# Fitting a minibinder to the sheet and loops of Imm1

The site on Imm1, an immunity protein from Micromonospora, poses a mixed chemical problem. Its strands expose valine, methionine and glycine among charged side chains, while nearby loops offer both carboxylates and hydrophobic groups. A binder has to cover the nonpolar surface without burying polar groups that have no partner.

Target sequence: MMSFRAVWTVLNPEGEPSGGEMVVRDPADIDRLIAALSEPGATAAMVHHSGRPKVYDEDLGEVPDHDMTIGVWQGFGYLSFADLDHDFAHLDGVPGSPGFAADYAEYPAGSGVTLQELRAALAEFLESAQRPTRVNWREPM

Starting minibinder, 92 residues: MRRRRYKILRFILDLRNSPDGEEIVEEIKRILKKKYPEAEIISYFGAGGTHVISAKISEDASPNDKLTIWADGGEPITKEFIERLERIIERL

Backbone model:
Amino acid sequence: MMSFRAVWTVLNPEGEPSGGEMVVRDPADIDRLIAALSEPGATAAMVHHSGRPKVYDEDLGEVPDHDMTIGVWQGFGYLSFADLDHDFAHLDGVPGSPGFAADYAEYPAGSGVTLQELRAALAEFLESAQRPTRVNWREPM
Amino acid sequence: MRRRRYKILRFILDLRNSPDGEEIVEEIKRILKKKYPEAEIISYFGAGGTHVISAKISEDASPNDKLTIWADGGEPITKEFIERLERIIERL
């Protein structure tokens, strides 16, 4: 069964940070994840897909073979992705989309897409375990 | 050869089957503080029993220079795993 796990921080303006976590197994879960990441104070999610192997590193042990983040900000969706076949990249999105920086992720201006496009990209990722092809990607300069 | 400089170390731990989960978290934080005495370290539980430890360890690195270590398979976190983490941290 294909799924991906997302883990994120929710930053409280008055209190300790708290966390969110979700296993995404179907499109309704994608909708719930997007809604959760849309909440005030939510950061970008770190993502690990169950269909991808772990690789052994002599120093780090078993680690995922890919790195993905998901962000939602001001009505735009953001992704970053890297694996052995793809150097680190952000989406090449809507030119007017704002930049978005969170805890451990930074998305440049122009890298946001509509939430409908984000949803479709995540549905593709869920099924394929591969970098989504229905969106465009740009490596940082 | 390019040198990797990490700004953030993150540990994503599934502690559902680790009865001493809080002690495990405090030990990891102690190991991080030993190597990085001035690190800004935060930790918290997520909704599914996942515990996240996040340490900002370099002011000079890009925000995209991060290392994430996932121990999220549900297996108990062992002393051997903690010792391996300590070795990883010492080599950074």
């Amino acid at each position: 069964m294909m799924s991906f796990r997302a883990v994120w921080t929710v930053l409280n303006p008055e209190g300790e940070p708290s966390g969110g976590e979700m296993v995404v197994r179907d499109p309704a879960d994608i909708d719930r994840l997007i809604a959760a990441l849309s909440e005030p104070g939510a950061t970008a999610a770190m993502v690990h897909h169950s269909g991808r192997p772990k690789v052994y590193d002599e120093d780090l042990g078993e680690v995922p073979d890919h790195d993905m983040t998901i962000g939602v900000w001001q009505g735009f969706g953001y992704l970053s992705f890297a694996d052995l076949d793809h150097d680190f990249a952000h989406l090449d999105g809507v030119p007017g989309s704002p930049g978005f920086a969170a805890d451990y992720a930074e998305y440049p201006a122009g890298s946001g897409v509509t939430l409908q496009e984000l949803r479709a990209a995540l549905a593709e990722f869920l099924e394929s375990a591969q970098r989504p092809t229905r969106v465009n990607w740009r490596e940082p300069m | 050869m390019r040198r990797r400089r990490y700004k953030i170390l993150r540990f994503i731990l599934d502690l559902r089957n680790s009865p001493d989960g809080e002690e495990i978290v405090e030990e990891i934080k102690r190991i991080l503080k030993k190597k990085y005495p001035e690190a800004e370290i935060i930790s918290y539980f997520g909704a599914g029993g996942t515990h996240v430890i996040s340490a900002k360890i370099s002011e000079d690195a890009s925000p995209n220079d991060k290392l994430t270590i996932w121990a999220d398979g549900g297996e108990p976190i062992t002393k051997e795993f903690i010792e391996r983490l300590e070795r990883i941290i010492e080599r950074l």

Every structure and effect on binding described here comes from a prediction model, so each is presumably a fair guess but none is a measurement.

The binder presents a four-stranded sheet. On strand 1, I8 and R10 lie against target Y104, and I12 covers target V7 and M46. Strand 2 follows target P17 to G19, T50 on strand 3 hydrogen-bonds to target R5 and E21, and W70 on strand 4 rests on target M46, V47, H48 and P64. All substitutions are in the binder, and each step begins from the current lead, initially this design.

## Step 1: D14A+A47G

D14A+A47G is predicted to impair binding. D14 on strand 1 has no persistent partner, and loop residue A47 only grazes target G19, G20 and E21, yet the variant cannot be placed reliably on the target. Glycine may loosen the loop, but the contacts do not explain the loss.

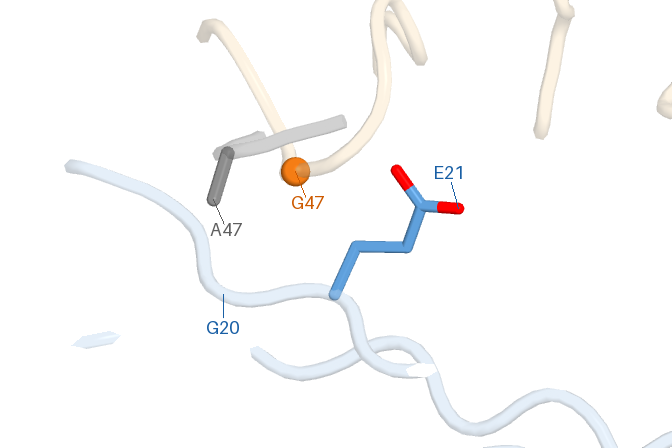
A47G overlaid on the earlier pose near target G20 and E21, with the old side chain in gray, the new residue in orange and the target in blue. The close-ups each come from a single predicted structure, whose polar contacts are dashed; a bond that most other predictions lack is treated as absent in the text.

## Step 2: S54K+N64Y

S54K+N64Y leaves predicted binding about the same. On strand 3, S54 hardly reaches target D103, whereas lysine forms a salt bridge with it, hydrogen-bonds to target T9 and lies against M46 and Y104. Tyrosine at loop position 64 keeps the contact with target F88 and adds H90 and P140. The cost of ordering and desolvating these larger side chains may offset their contacts, and neither is kept.

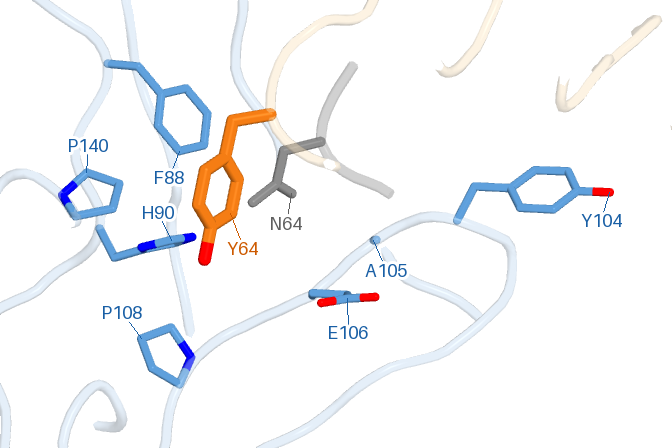
N64Y among target residues including F88, H90 and P140.

## Step 3: Y44L+K66L

Y44L+K66L is computed to be unfavorable. Y44 on strand 2 hydrogen-bonds to target T9 and covers S18 and G19, while K66 on strand 4 pairs with target D67 and touches Y104. Leucine can supply neither polar interaction, so either change could explain why no dependable binding mode emerges.

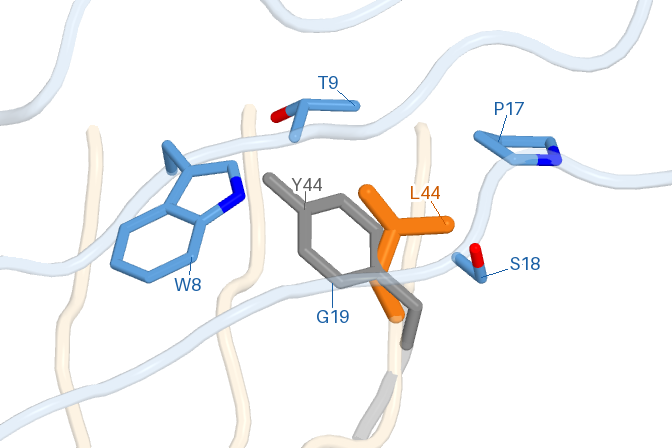
Y44L overlaid on the earlier pose beside target T9, S18 and G19.

## Step 4: D14A+T50S

D14A+T50S is predicted to impair binding, and the docking becomes uncertain. Serine retains the hydroxyl that T50 offers target R5 and E21, but lacks the branching that favors a strand. D14A is shared with step 1, however, and could be responsible in both cases.

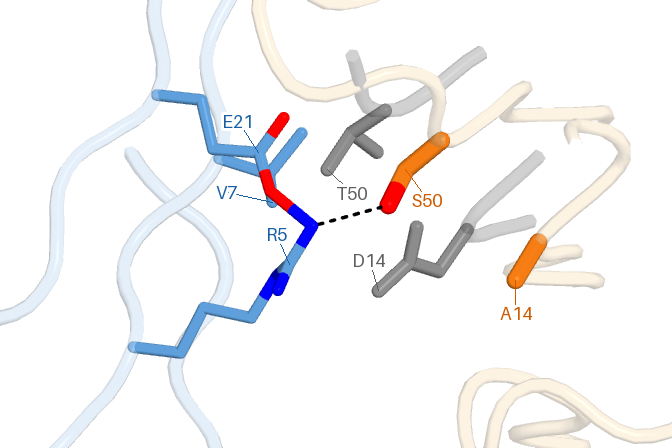
T50S and D14A with target R5, V7 and E21.

## Step 5: G48R+R91Y

The pair G48R+R91Y is computed to be unfavorable. The backbone of loop residue G48 hydrogen-bonds to target E21, and R91 on helix 2 forms a salt bridge with target D59. The variant has no well-defined placement, perhaps because arginine strains a turn suited to glycine, or because tyrosine gives up the charge pair.

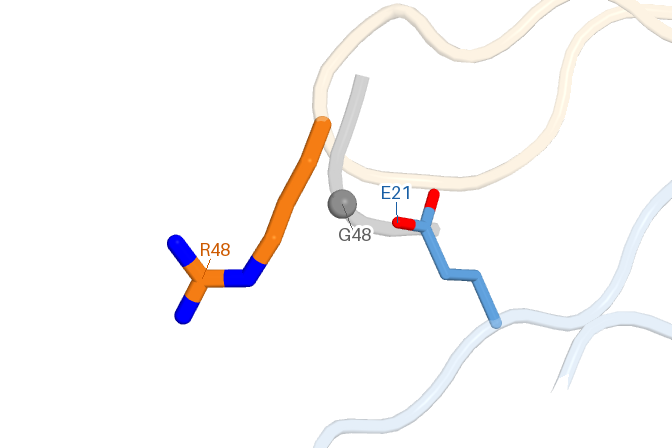
G48R beside target E21.

## Step 6: I8L+F45Y

I8L+F45Y is computed to be roughly neutral. Leucine sits against target Y104 as isoleucine does, and position 45 on strand 2 merely brushes target G19 with either ring. The binder's G48 loses its backbone hydrogen bond to target E21 at no evident net cost. The starting design remains the current lead.

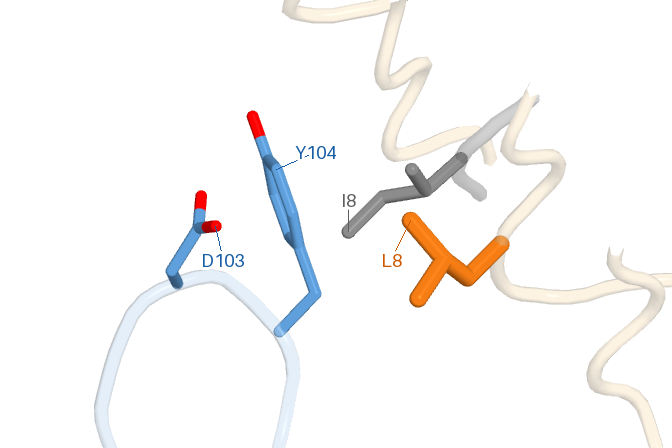
I8L next to target D103 and Y104.

## Step 7: D72N

On its own, D72N is predicted to impair binding. This loop aspartate forms salt bridges with target R5 and K54 and a hydrogen bond with H48, and with asparagine the complex is no longer modelled reliably. The amide has nearly the same shape and can still hydrogen-bond, so negative charge is probably what this basic patch needs.

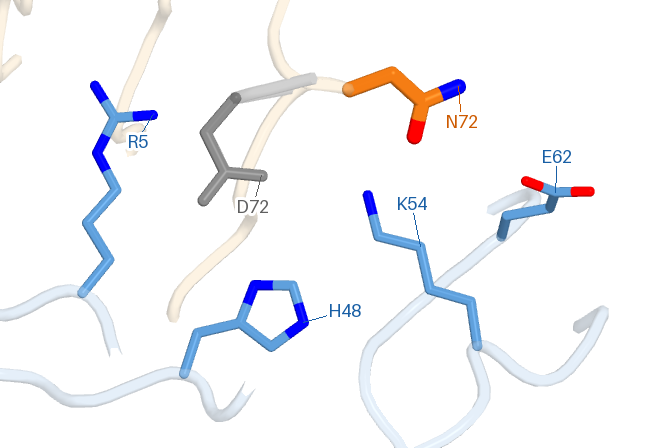
D72N overlaid on the earlier pose among target R5, H48, K54 and E62.

## Step 8: Y44N+F45Q

Y44N+F45Q is computed to be unfavorable, with no convincing docked arrangement. Adjacent aromatics on strand 2 become amides, removing the ring that covers target T9, S18 and G19. Y44 has more contact to lose than F45 and is the likelier cause, although the strand itself may also be destabilized.

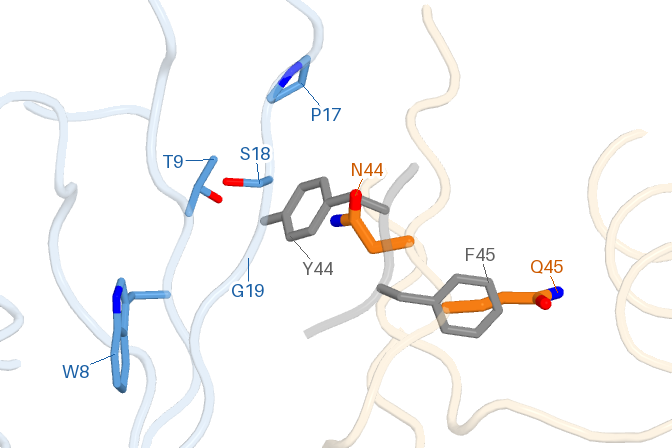
Y44N and F45Q overlaid on the earlier pose near target T9, P17, S18 and G19.

## Step 9: I12V+K56R

I12V+K56R is predicted to improve binding and becomes the current lead. The shorter valine stays on target V7 but releases M46. On strand 3, K56 has no lasting partner, whereas arginine forms a salt bridge with target D103, plausibly because its planar guanidinium suits a carboxylate.

Elsewhere, binder Y44 leaves target T9 to hydrogen-bond with the backbone of target W8, binder A47 bonds through its backbone to target E21, and binder V52 meets target V7. Neither substitution can be credited separately.

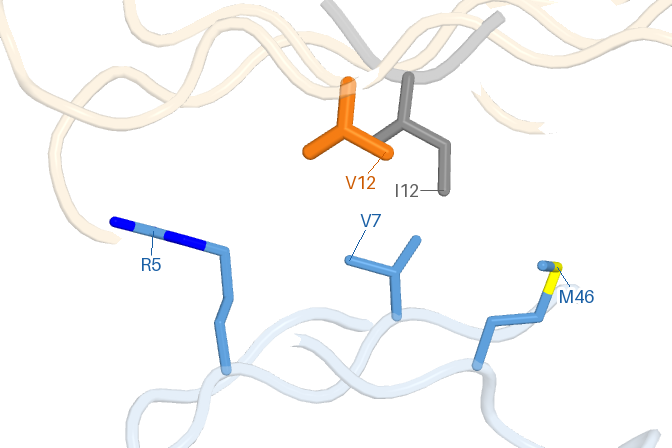
I12V with target R5, V7 and M46.

## Step 10: K7R+L67F

K7R+L67F is predicted to impair binding severely. Loop residue K7 only skims target D103, while L67 on strand 4 rests against target L60. The variant finds no reliable orientation. A rigid phenyl ring may fit poorly where the leucines meet, though K7R could contribute.

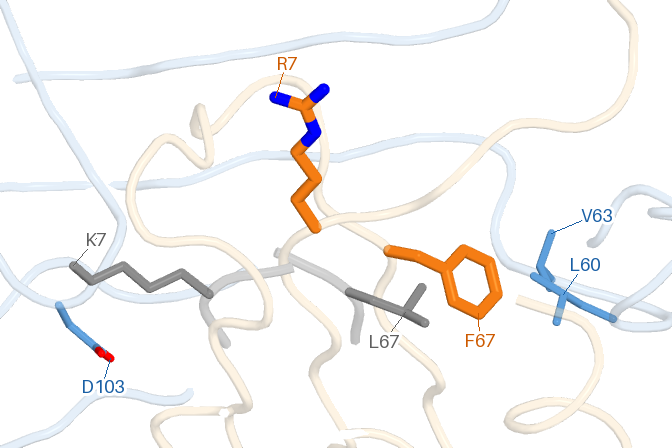
L67F and K7R with target L60, V63 and D103.

## Step 11: G46D+K66S

G46D+K66S is computed to be strongly unfavorable, leaving the binding mode unresolved. G46 on strand 2 lies at the edge of target E21, where aspartate would bring both bulk and like charge. Serine is also probably too short to replace K66, which in the current lead lies along target M46 and Y104.

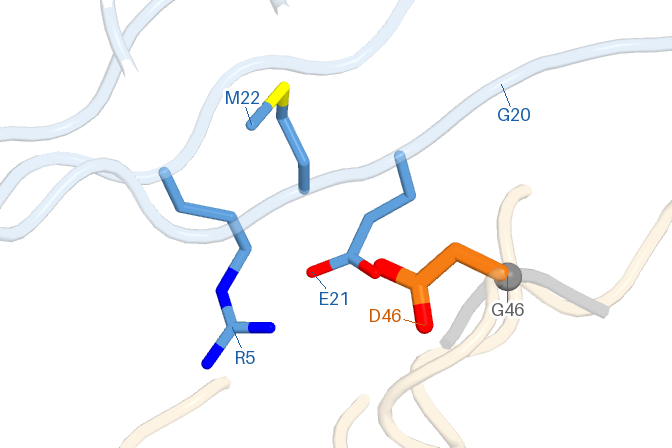
G46D overlaid on the earlier pose near target R5, G20, E21 and M22.

## Step 12: I8G+N64E

I8G+N64E is predicted to improve binding greatly, and both substitutions are carried forward. Local contacts do not explain this: glycine gives up most of the packing on target Y104, and E64 has no steady partner where N64 lightly touches target F88 and Y104 to E106.

The binder may instead settle better as a whole. Its A47 now makes a main-chain to main-chain hydrogen bond with target E21, R10 bonds to target T9, and E40 reaches target P17, although some packing on target V7 and M46 is lost.

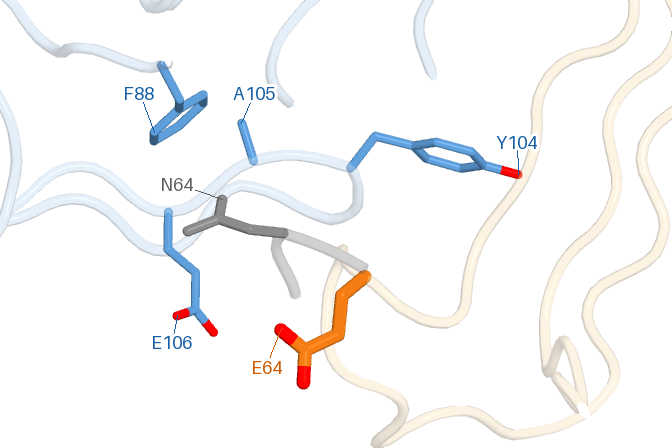
N64E near target F88, Y104, A105 and E106.

## Step 13: P63R

P63R makes little difference to predicted binding and is not retained. The loop proline lies against target Y104, A105 and E106, whereas arginine pairs with target D67 and touches F88. This looks like an even exchange of packing for a salt bridge.

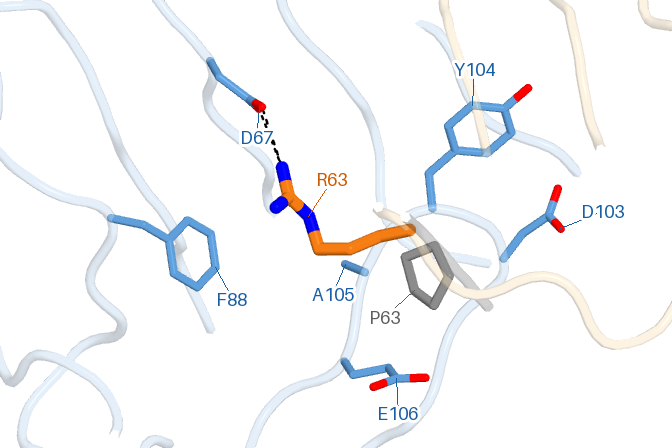
P63R among target D67, F88 and D103 to E106.

## Step 14: L9M

L9M is computed to be favorable and joins the current lead. L9 on strand 1 scarcely meets target Y104, but M9 hydrogen-bonds to it through the binder's backbone, and binder V52 regains target V7. Since the new bond does not use the side chain, the flexible methionine probably helps indirectly, by letting the strand adjust.

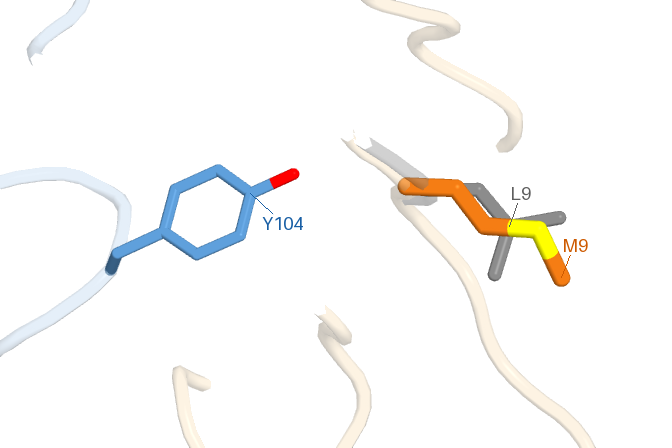
L9M beside target Y104.

## Step 15: E40H+I42M

E40H+I42M is predicted to impair binding sharply. Both original strand 2 residues rest on target P17, and I42 also covers target S18. Histidine nearly loses the proline, while methionine keeps it but leaves S18. Farther along, binder A47 and G48 lose their main-chain pairing with target E21, and G48 its bond to target R5. The disturbance seems to travel along the strand, and a new salt bridge from binder D14 to target R5 does not compensate.

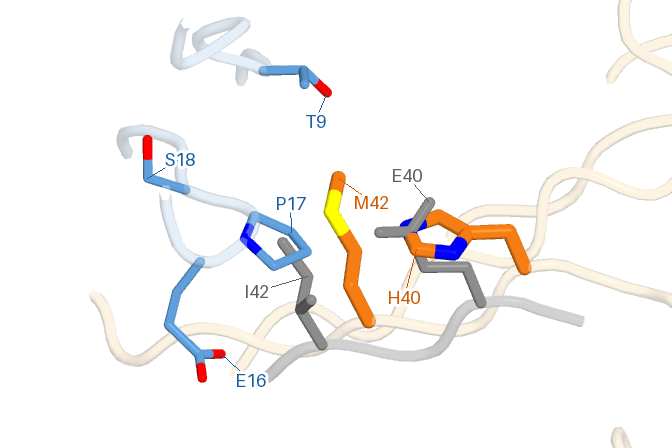
I42M and E40H with target T9, E16, P17 and S18.

## Step 16: Y44S+K66N

Y44S+K66N is computed to be highly unfavorable, and the binder shifts on the target. Y44 lies over target G19 and G20 and hydrogen-bonds to the backbone of W8 and G20, whereas serine bonds to target T9 and touches P17 and S18. K66 packs along target D103 and Y104, holding D103 by both charge and a backbone hydrogen bond, while asparagine bonds only to the Y104 backbone.

Binder M9 also loses its bond to target Y104. New main-chain pairing between binder F45 and target G19, with added packing on target M46, apparently cannot repay these losses.

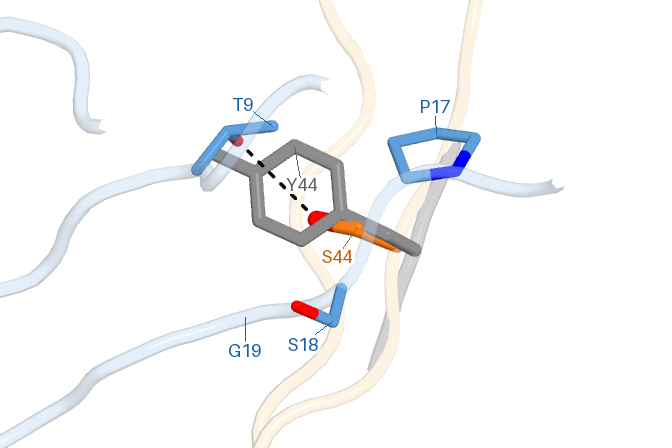
Y44S near target T9, P17, S18 and G19, with the old binder overlaid on the new pose.

## What Imm1 asks of a binder

The best design is the lead from step 14, carrying I8G+L9M+I12V+K56R+N64E. It is predicted to bind far better than the start, through a confidently modelled interface.

Final sequence: MRRRRYKGMRFVLDLRNSPDGEEIVEEIKRILKKKYPEAEIISYFGAGGTHVISARISEDASPEDKLTIWADGGEPITKEFIERLERIIERL

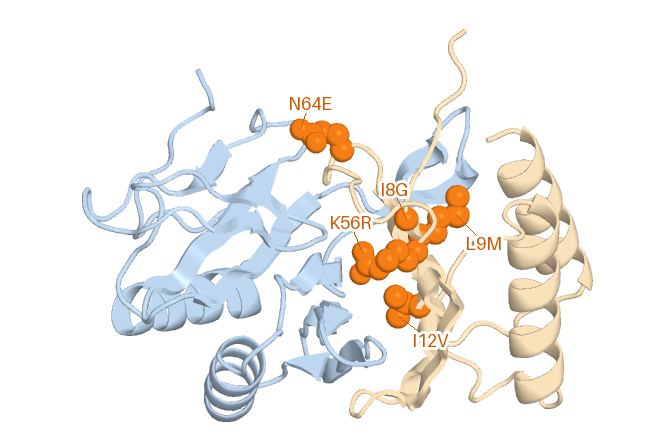
The final complex, with the target in pale blue, the binder in pale orange and side chains that differ from the start as orange spheres.

The predictions favor complementary charge in specific places: aspartate at binder position 72 facing target R5 and H48, and long basic side chains at 56 and 66 facing target D103. Only the aspartate is tested alone. Elsewhere, added salt bridges do not by themselves ensure a predicted gain.

Along target P17 to E21, the favored binder keeps E40 and I42 against the proline and Y44 across the glycines, whose exposed backbone suits a flat ring with a hydroxyl. Small residues at 46 to 49, followed by T50, appear to let the binder's main chain pair with target E21. Binder V12 and V52 cover target V7, and L67 and I88 cover target L60. Binder W70, never varied, spans the surface around target M46 and H48. Near target Y104, the models prefer methionine at position 9 and need no side chain at 8.

The predictions argue against neutralizing D72. On the weaker evidence of paired substitutions, they also discourage shortening Y44 or K66, enlarging G46, G48 or L67, and disturbing the binder's fit against target P17.